Designing a nanobody against the TnpC homeodomain

The surface this nanobody covers is made of two helices and the loop between them, where charged side chains mix with hydrophobic ones. It belongs to the transposase TnpC homeodomain domain-containing protein of Reyranella soli.

Here is the target: MPSDLSAQRVELDCRRAELHCRSKALKAPRRDATEAQERAFVAELDRLEVASDELEQEISDLKTRAGQPLA

And here is the starting nanobody: QVQLVESGGGLAKPGGSLRLSCVATGTRVRLIDRGWYRQAPGKDRELVAEIDPDGTAEYADSVKGRFTISRDDAKNAVYLQMSDLKSEDTAVYYCNIGSNGGVVEDPDDAAYWGQGTRVTVSS

A model of the two together, with the target as the first chain:
Amino acid sequence: MPSDLSAQRVELDCRRAELHCRSKALKAPRRDATEAQERAFVAELDRLEVASDELEQEISDLKTRAGQPLA
Amino acid sequence: QVQLVESGGGLAKPGGSLRLSCVATGTRVRLIDRGWYRQAPGKDRELVAEIDPDGTAEYADSVKGRFTISRDDAKNAVYLQMSDLKSEDTAVYYCNIGSNGGVVEDPDDAAYWGQGTRVTVSS
Repeated sequence: MPSDLSAQRVELDCRRAELHCRSKALKAPRRDATEAQERAFVAELDRLEVASDELEQEISDLKTRAGQPLA
Repeated sequence: QVQLVESGGGLAKPGGSLRLSCVATGTRVRLIDRGWYRQAPGKDRELVAEIDPDGTAEYADSVKGRFTISRDDAKNAVYLQMSDLKSEDTAVYYCNIGSNGGVVEDPDDAAYWGQGTRVTVSS
């Protein structure tokens, strides 16, 4: 039982690190980028934000089920 | 459209303090490094401070111990607390987004910058 919550926390922490790596890999468009390249950058950033919001909600839900604050 | 608005600049005396703010609109930028750059008259734009999504900050040597960068992702904002100001800190300060790896290799190449906020330090 406690190890299940710990494993879930580790899983969620790994997903957070993956999202961070994806954001770090995202290259800002250069000043001379086409409009399509700028739209693609903004679209990917929006996708990462949605994924991050969903992940933070899952972490919040886990904290509630555990009855303990998670760091 | 993504927009960046800097504020908080002004006139300060040596040893004084100012707090700069940069609010992004048009998208959330919580997952992107945020940074402050400055450009003094006749000089190239230079990195002042950067902060990653985890809150880890790095600073130019010239401002270490005097400036503090922070972020408030709920407000989509990044801040620069400037203390112990010196005349050499006089510049226009800019924030950016989309700087992967924390540093824009050529600041004139980045697509997203604010209009800047002027800081003047003089006696």

Numbering runs sequentially along each chain, without an antibody scheme. Every structure and binding effect is computed rather than measured. Each round mutates the best design so far, which we call the incumbent.

We begin with binder arginine 28 to tyrosine in CDR1 and alanine 111 to serine in CDR3. The starting nanobody cannot be placed reliably on the target, so we have no contacts to read. The prediction is a likely looser binder, also without a dependable pose.

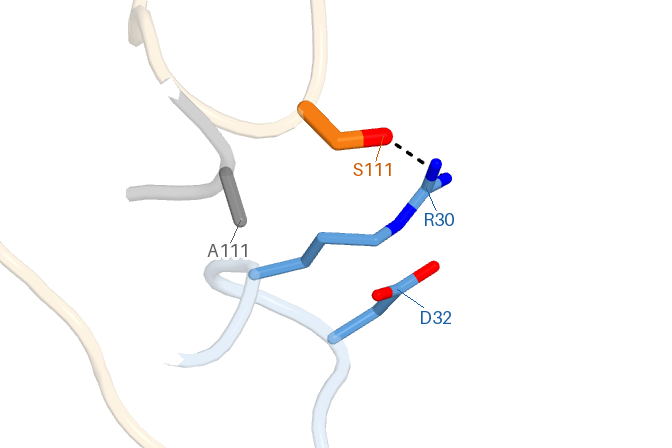
Alanine 111 to serine near target Arg30 and Asp32, with the old binder overlaid on the new pose, the old side chain gray, the new orange and the target blue. Each close-up shows one of several predicted models, with close polar atoms joined by dashes; only those that persist from model to model count as bonds in the text.

Round two tries isoleucine 32 to asparagine in CDR1, with glycine 98 to valine and aspartate 109 to glutamine in CDR3. Together they make predicted binding weaker. The placement is too uncertain to say why.

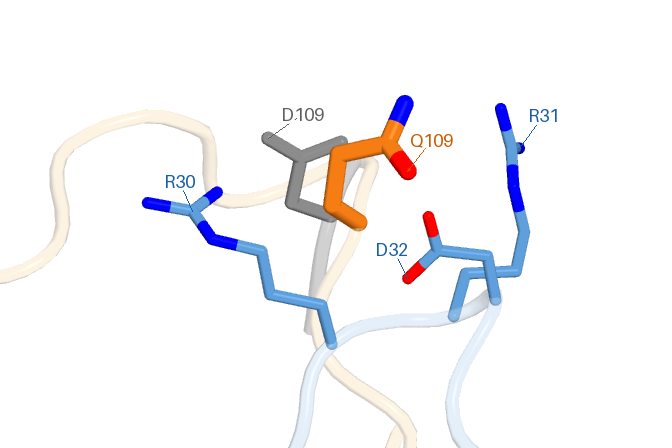
Aspartate 109 to glutamine, with target Arg30, Arg31 and Asp32.

Round three changes only aspartate 109 to alanine. The mutant is classed as roughly neutral for predicted affinity, and its pose remains unresolved.

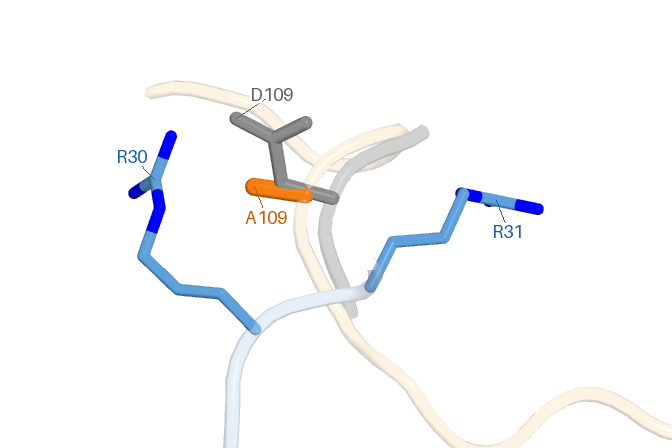
Aspartate 109 to alanine, with target Arg30 and Arg31.

Round four takes leucine 31 to valine in CDR1. Set against the incumbent, this variant is modelled as an about equivalent binder, again with no clear placement. We keep the starting design.

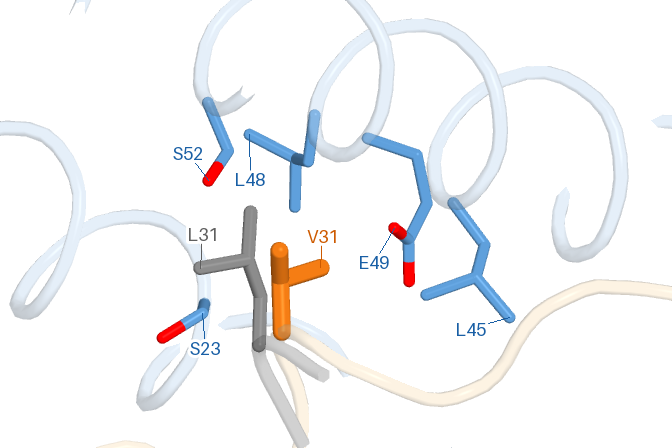
Leucine 31 to valine, with target Ser23, Leu48, Glu49 and Ser52.

Round five takes leucine 31 to phenylalanine. When you put this in, predicted affinity rises, and we have a new incumbent. A credible pose emerges, with Phe31 lying against target Ser23, Leu48, Glu49 and Ser52 and its backbone hydrogen-bonding to Ser23. The ring probably spans the two helices better than the smaller leucine or valine.

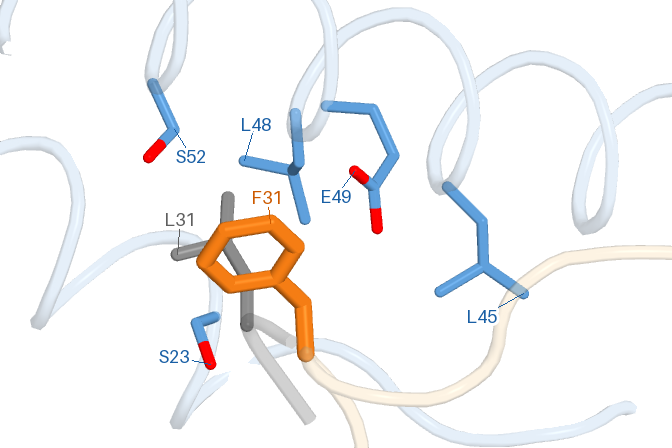
Leucine 31 to phenylalanine, with target Ser23, Leu48, Glu49 and Ser52.

Round six combines proline 53 to isoleucine in CDR2 with serine 99 to aspartate and alanine 110 to tyrosine in CDR3. The proline grazes target Ser23, the serine has no steady partner, and the alanine brushes target Pro29, Arg30 and Arg31. Where these mutations are made, modelled affinity climbs, and all three carry forward.

Asp99 rests on target Lys27, hydrogen-bonds to the Ala28 backbone and takes over a salt bridge to target Arg30 from binder Asp109. Tyr110 lies against target Ala28 and Arg30, while Ile53 makes only glancing contacts. An acid plausibly suits this basic loop, but this round cannot divide the credit.

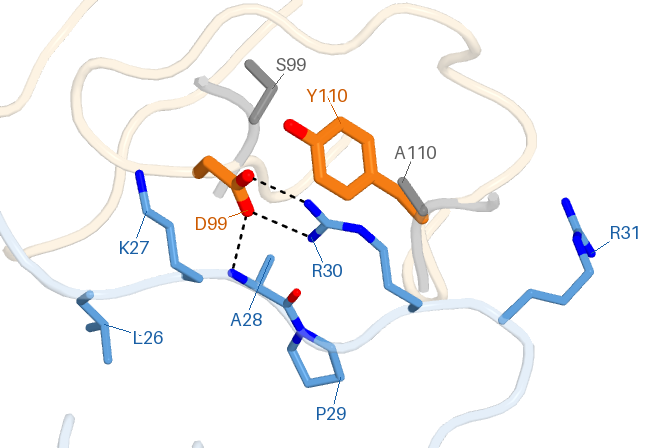
Serine 99 to aspartate and alanine 110 to tyrosine, with target Leu26 through Arg31.

Round seven brings arginine 28 to proline, isoleucine 53 to proline and alanine 111 to leucine. The arginine leans on target Glu49, and the isoleucine skims His20, Ser23 and Lys24. The alanine meets target Pro29 and Arg30, with a backbone hydrogen bond to Pro29. The result is predicted to be on par with the incumbent, which stays. Pro28 adds target Leu45 and Asp46, and Leu111 adds Arg31 and Glu38. However, binder Arg30 loses its salt bridge to target Glu49, and binder Ile32 loses hydrophobic packing, so gains and losses may cancel.

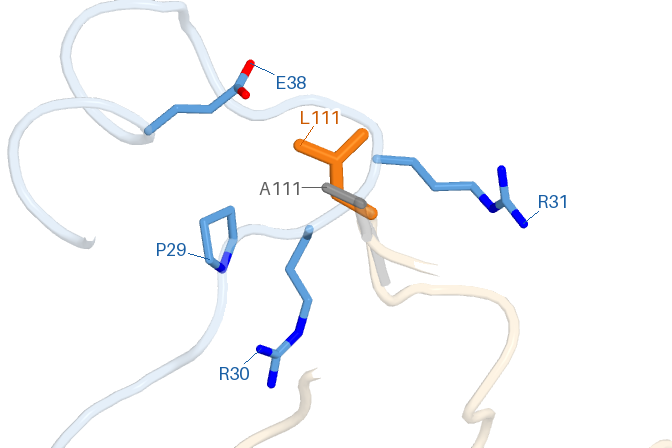
Alanine 111 to leucine, with target Pro29, Arg30, Arg31 and Glu38.

Round eight pairs isoleucine 53 to proline with aspartate 99 to alanine, changing one light contact and the acid that holds the target loop. This makes computed binding far weaker. Ala99 merely brushes target Lys27, without the hydrogen bond or salt bridge. Since Pro53 also appears in round seven's neutral variant, losing the aspartate is the likelier cause.

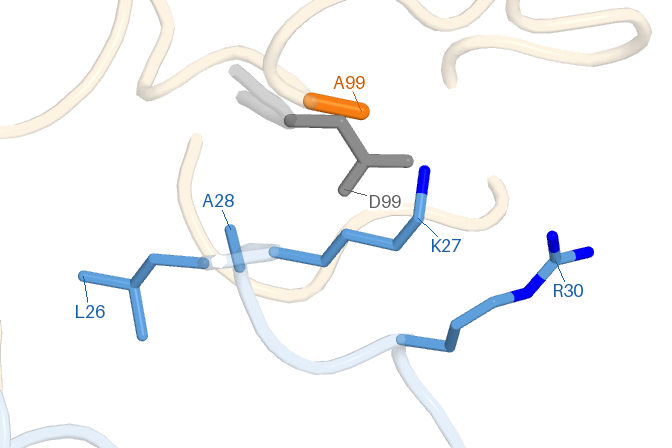
Aspartate 99 to alanine, with target Lys27, Ala28 and Arg30.

Round nine tries arginine 28 to histidine, beside target Glu49, and tyrosine 112 to methionine, where CDR3 covers target Pro29, Glu38 and Phe41. The prediction classes the pair as affinity-reducing. Both new residues keep the same partners, so the contacts do not explain the drop.

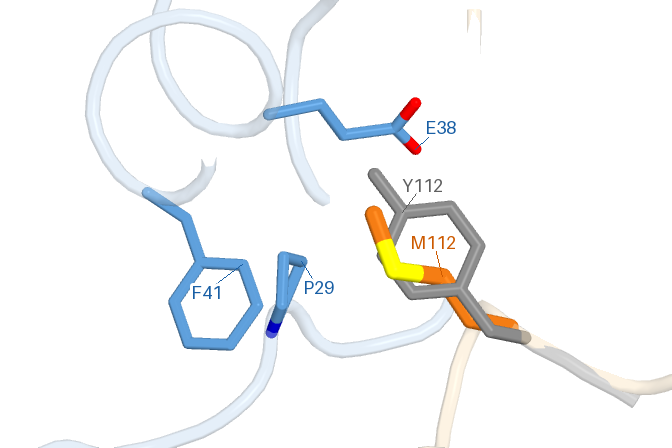
Tyrosine 112 to methionine, with target Pro29, Glu38 and Phe41.

Round ten makes aspartate 99 to threonine and tyrosine 110 to phenylalanine, both at positions that engage target Ala28 and Arg30. Against the incumbent, this variant is a weaker predicted binder. Both replacements only skim the loop. Binder Asp109 regains its salt bridge to target Arg30, as in round eight, but apparently cannot compensate.

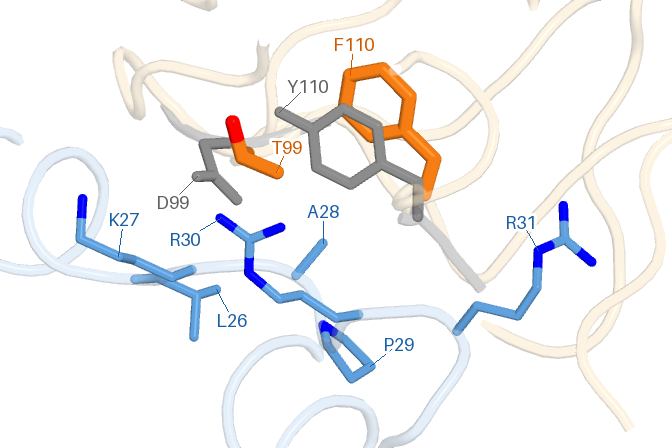
Aspartate 99 to threonine and tyrosine 110 to phenylalanine, with target Leu26 through Arg31.

Round eleven changes that loop-binding acid alone, aspartate 99 to tyrosine. When you put tyrosine here, expected affinity falls. The ring sits on target Ala28 but replaces neither the hydrogen bond nor the salt bridge. Taken with serine, alanine and threonine, this suggests that the site wants a carboxylate.

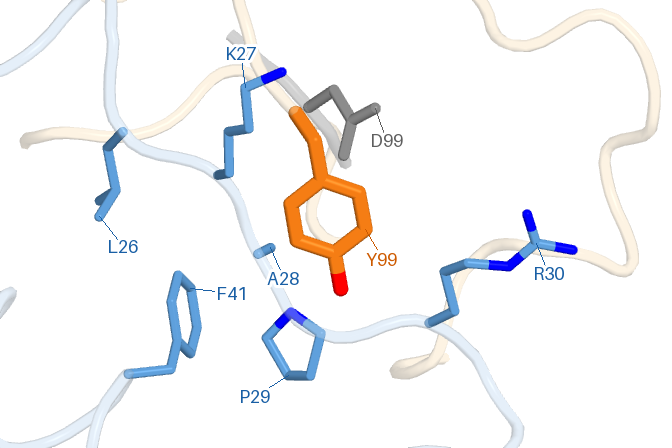
Aspartate 99 to tyrosine, with target Lys27, Ala28, Arg30 and Phe41.

Round twelve combines threonine 27 to serine, aspartate 54 to asparagine and tyrosine 110 to phenylalanine. The CDR1 threonine hydrogen-bonds to target Asp46, the CDR2 aspartate does so to His20, and the tyrosine covers Ala28 and Arg30. With these mutations, predicted affinity drops sharply. Both hydrogen bonds disappear while Phe110 keeps its packing, which points tentatively to the lost polar contacts.

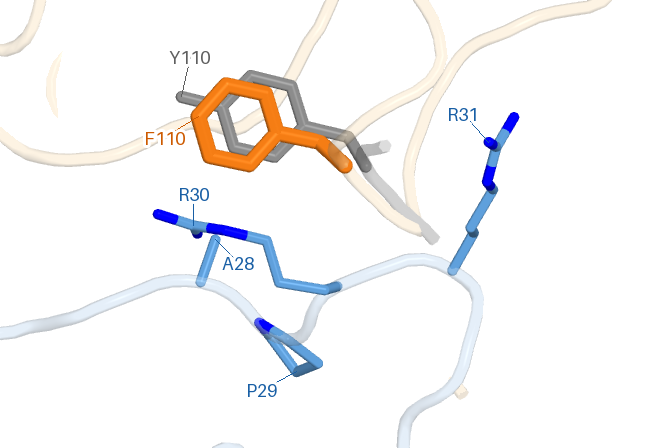
Tyrosine 110 to phenylalanine, with target Ala28 through Arg31.

Round thirteen tries threonine 27 to lysine and aspartate 109 to tyrosine. The threonine bonds to target Asp46, and the aspartate pairs backbone to backbone with target Arg31. This binder is predicted to be far looser than the incumbent. It no longer has a trustworthy pose. Either larger side chain might disrupt the fit, but we cannot tell which.

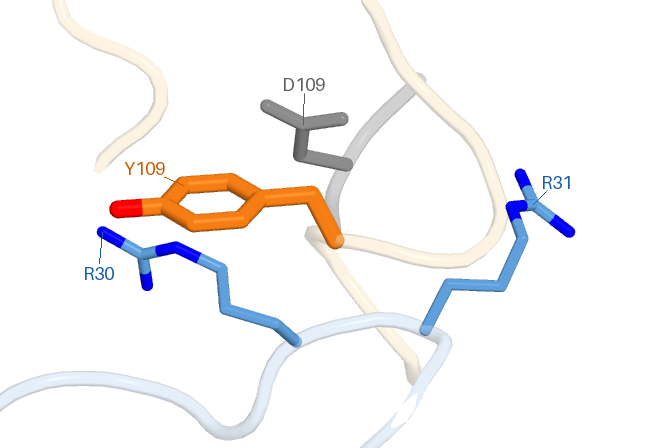
Aspartate 109 to tyrosine, overlaid on the earlier design's pose, with target Arg30 and Arg31.

Round fourteen makes valine 104 to proline and alanine 111 to leucine, both in CDR3. The valine has no lasting contact, and the alanine sits on target Pro29 and Arg30. The pair makes modelled binding stronger, and both join the incumbent. Leu111 keeps the backbone bond to target Pro29 and extends to Arg31 and Glu38, while binder Tyr112 gains a hydrogen bond to that glutamate. Pro104 only grazes target Arg30. Fuller packing and a stiffer CDR3 may both help, though neither mutation is tested alone.

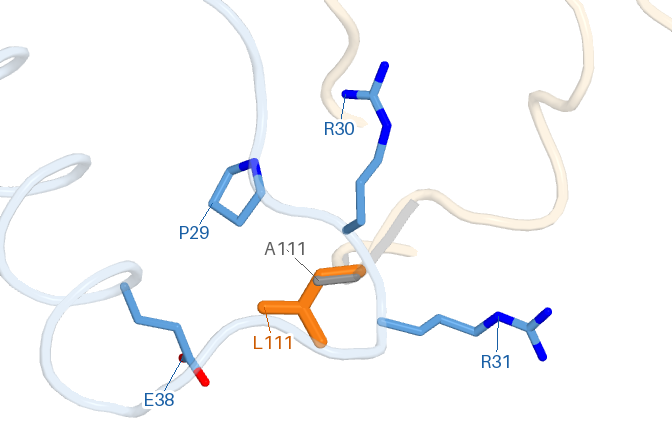
Alanine 111 to leucine, with target Pro29, Arg30, Arg31 and Glu38.

Round fifteen brings aspartate 54 to glycine, proline 104 to isoleucine and aspartate 109 to serine. Asp54 now holds target His20 by a hydrogen bond and Lys24 by a salt bridge. Pro104 brushes target Arg30, and Asp109 presses against it. The mutant is classed as strongly reducing predicted affinity. Gly54 loses both partners, whereas Ile104 still brushes target Arg30 and Ser109 loses that packing but keeps the backbone bond to Arg31. As in round twelve, suspicion falls on position 54, without proof.

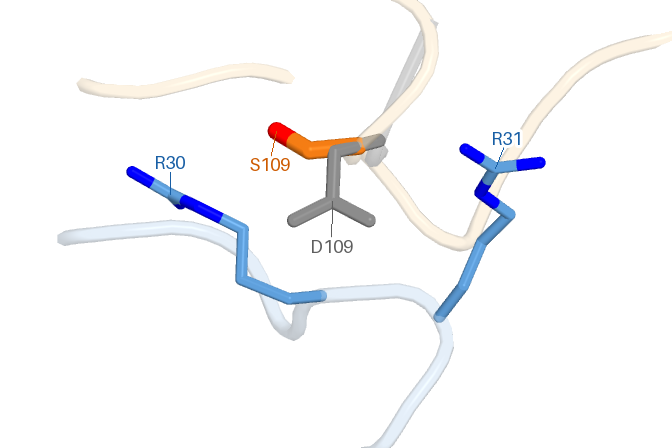
Aspartate 109 to serine, with target Arg30 and Arg31.

Round sixteen takes phenylalanine 31 to leucine, between the target helices, and tyrosine 110 to phenylalanine, on the target loop. Set against the incumbent, this is computed to be a weaker binder. Leu31 keeps target Leu48 and Glu49 but loses Ser23 and Ser52, while Phe110 retains its partners. Binder Arg28 gains salt bridges to target Glu49 and Asp53, seemingly too little to offset the ring favored in round five.

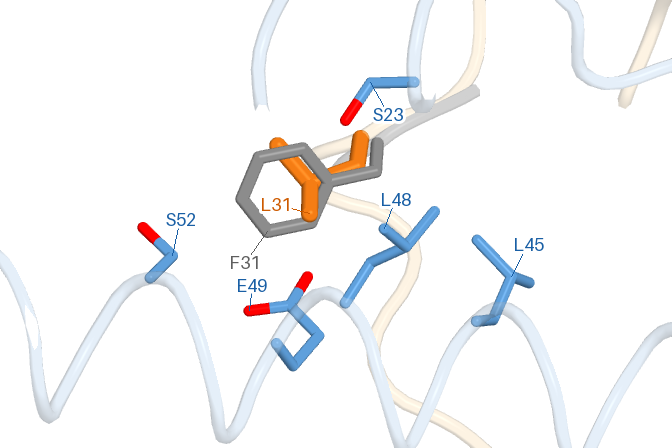
Phenylalanine 31 to leucine, with target Ser23, Leu48, Glu49 and Ser52.

Round seventeen tries aspartate 33 to leucine, glutamate 58 to asparagine and valine 103 to glycine, one in each CDR and none in steady contact with the target. When you put these in, predicted affinity roughly holds, and the incumbent stays. Only Gly103 even grazes the target, at Arg30, which probably explains why so little changes.

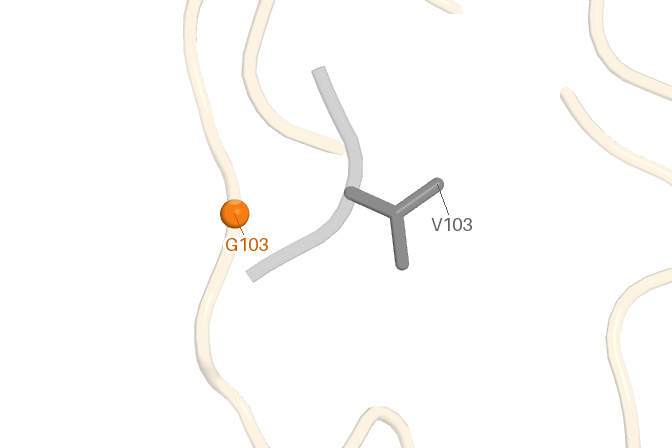
Valine 103 to glycine, with no target residue close enough to draw.

The best design is therefore round fourteen's, carrying Phe31, Ile53, Asp99, Pro104, Tyr110 and Leu111. It is predicted to bind far better than the start, with moderate confidence in its interface.

Here is its sequence: QVQLVESGGGLAKPGGSLRLSCVATGTRVRFIDRGWYRQAPGKDRELVAEIDIDGTAEYADSVKGRFTISRDDAKNAVYLQMSDLKSEDTAVYYCNIGDNGGVPEDPDDYLYWGQGTRVTVSS

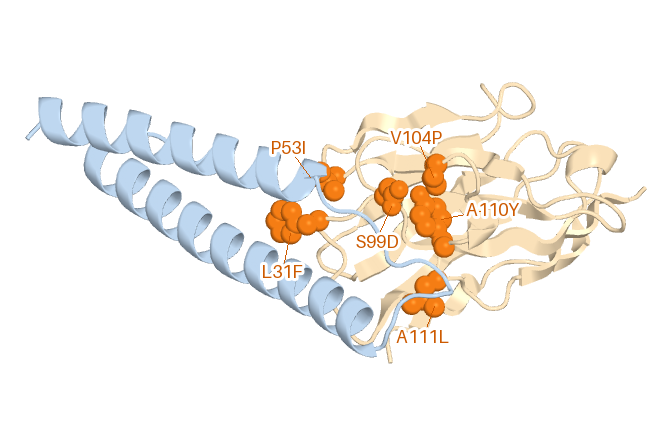
The whole final complex, with the target pale blue, the binder pale orange and side chains that differ from the start as orange spheres.

So what does this target want? The predictions most clearly favor an aromatic ring at binder position 31, spanning the helices, and an aspartate at 99, facing the basic loop. On the less direct evidence of combined mutations, they favor an acid at 54 for target His20 and Lys24, threonine at 27, and bulky Tyr110, Leu111 and Tyr112 along the loop and neighboring helix. Binder positions 33, 58 and 103 appear tolerant. The predictions argue against shrinking the ring at 31, removing the charge at 54 or 99, and assuming that a similar-looking side chain will preserve a hydrogen bond.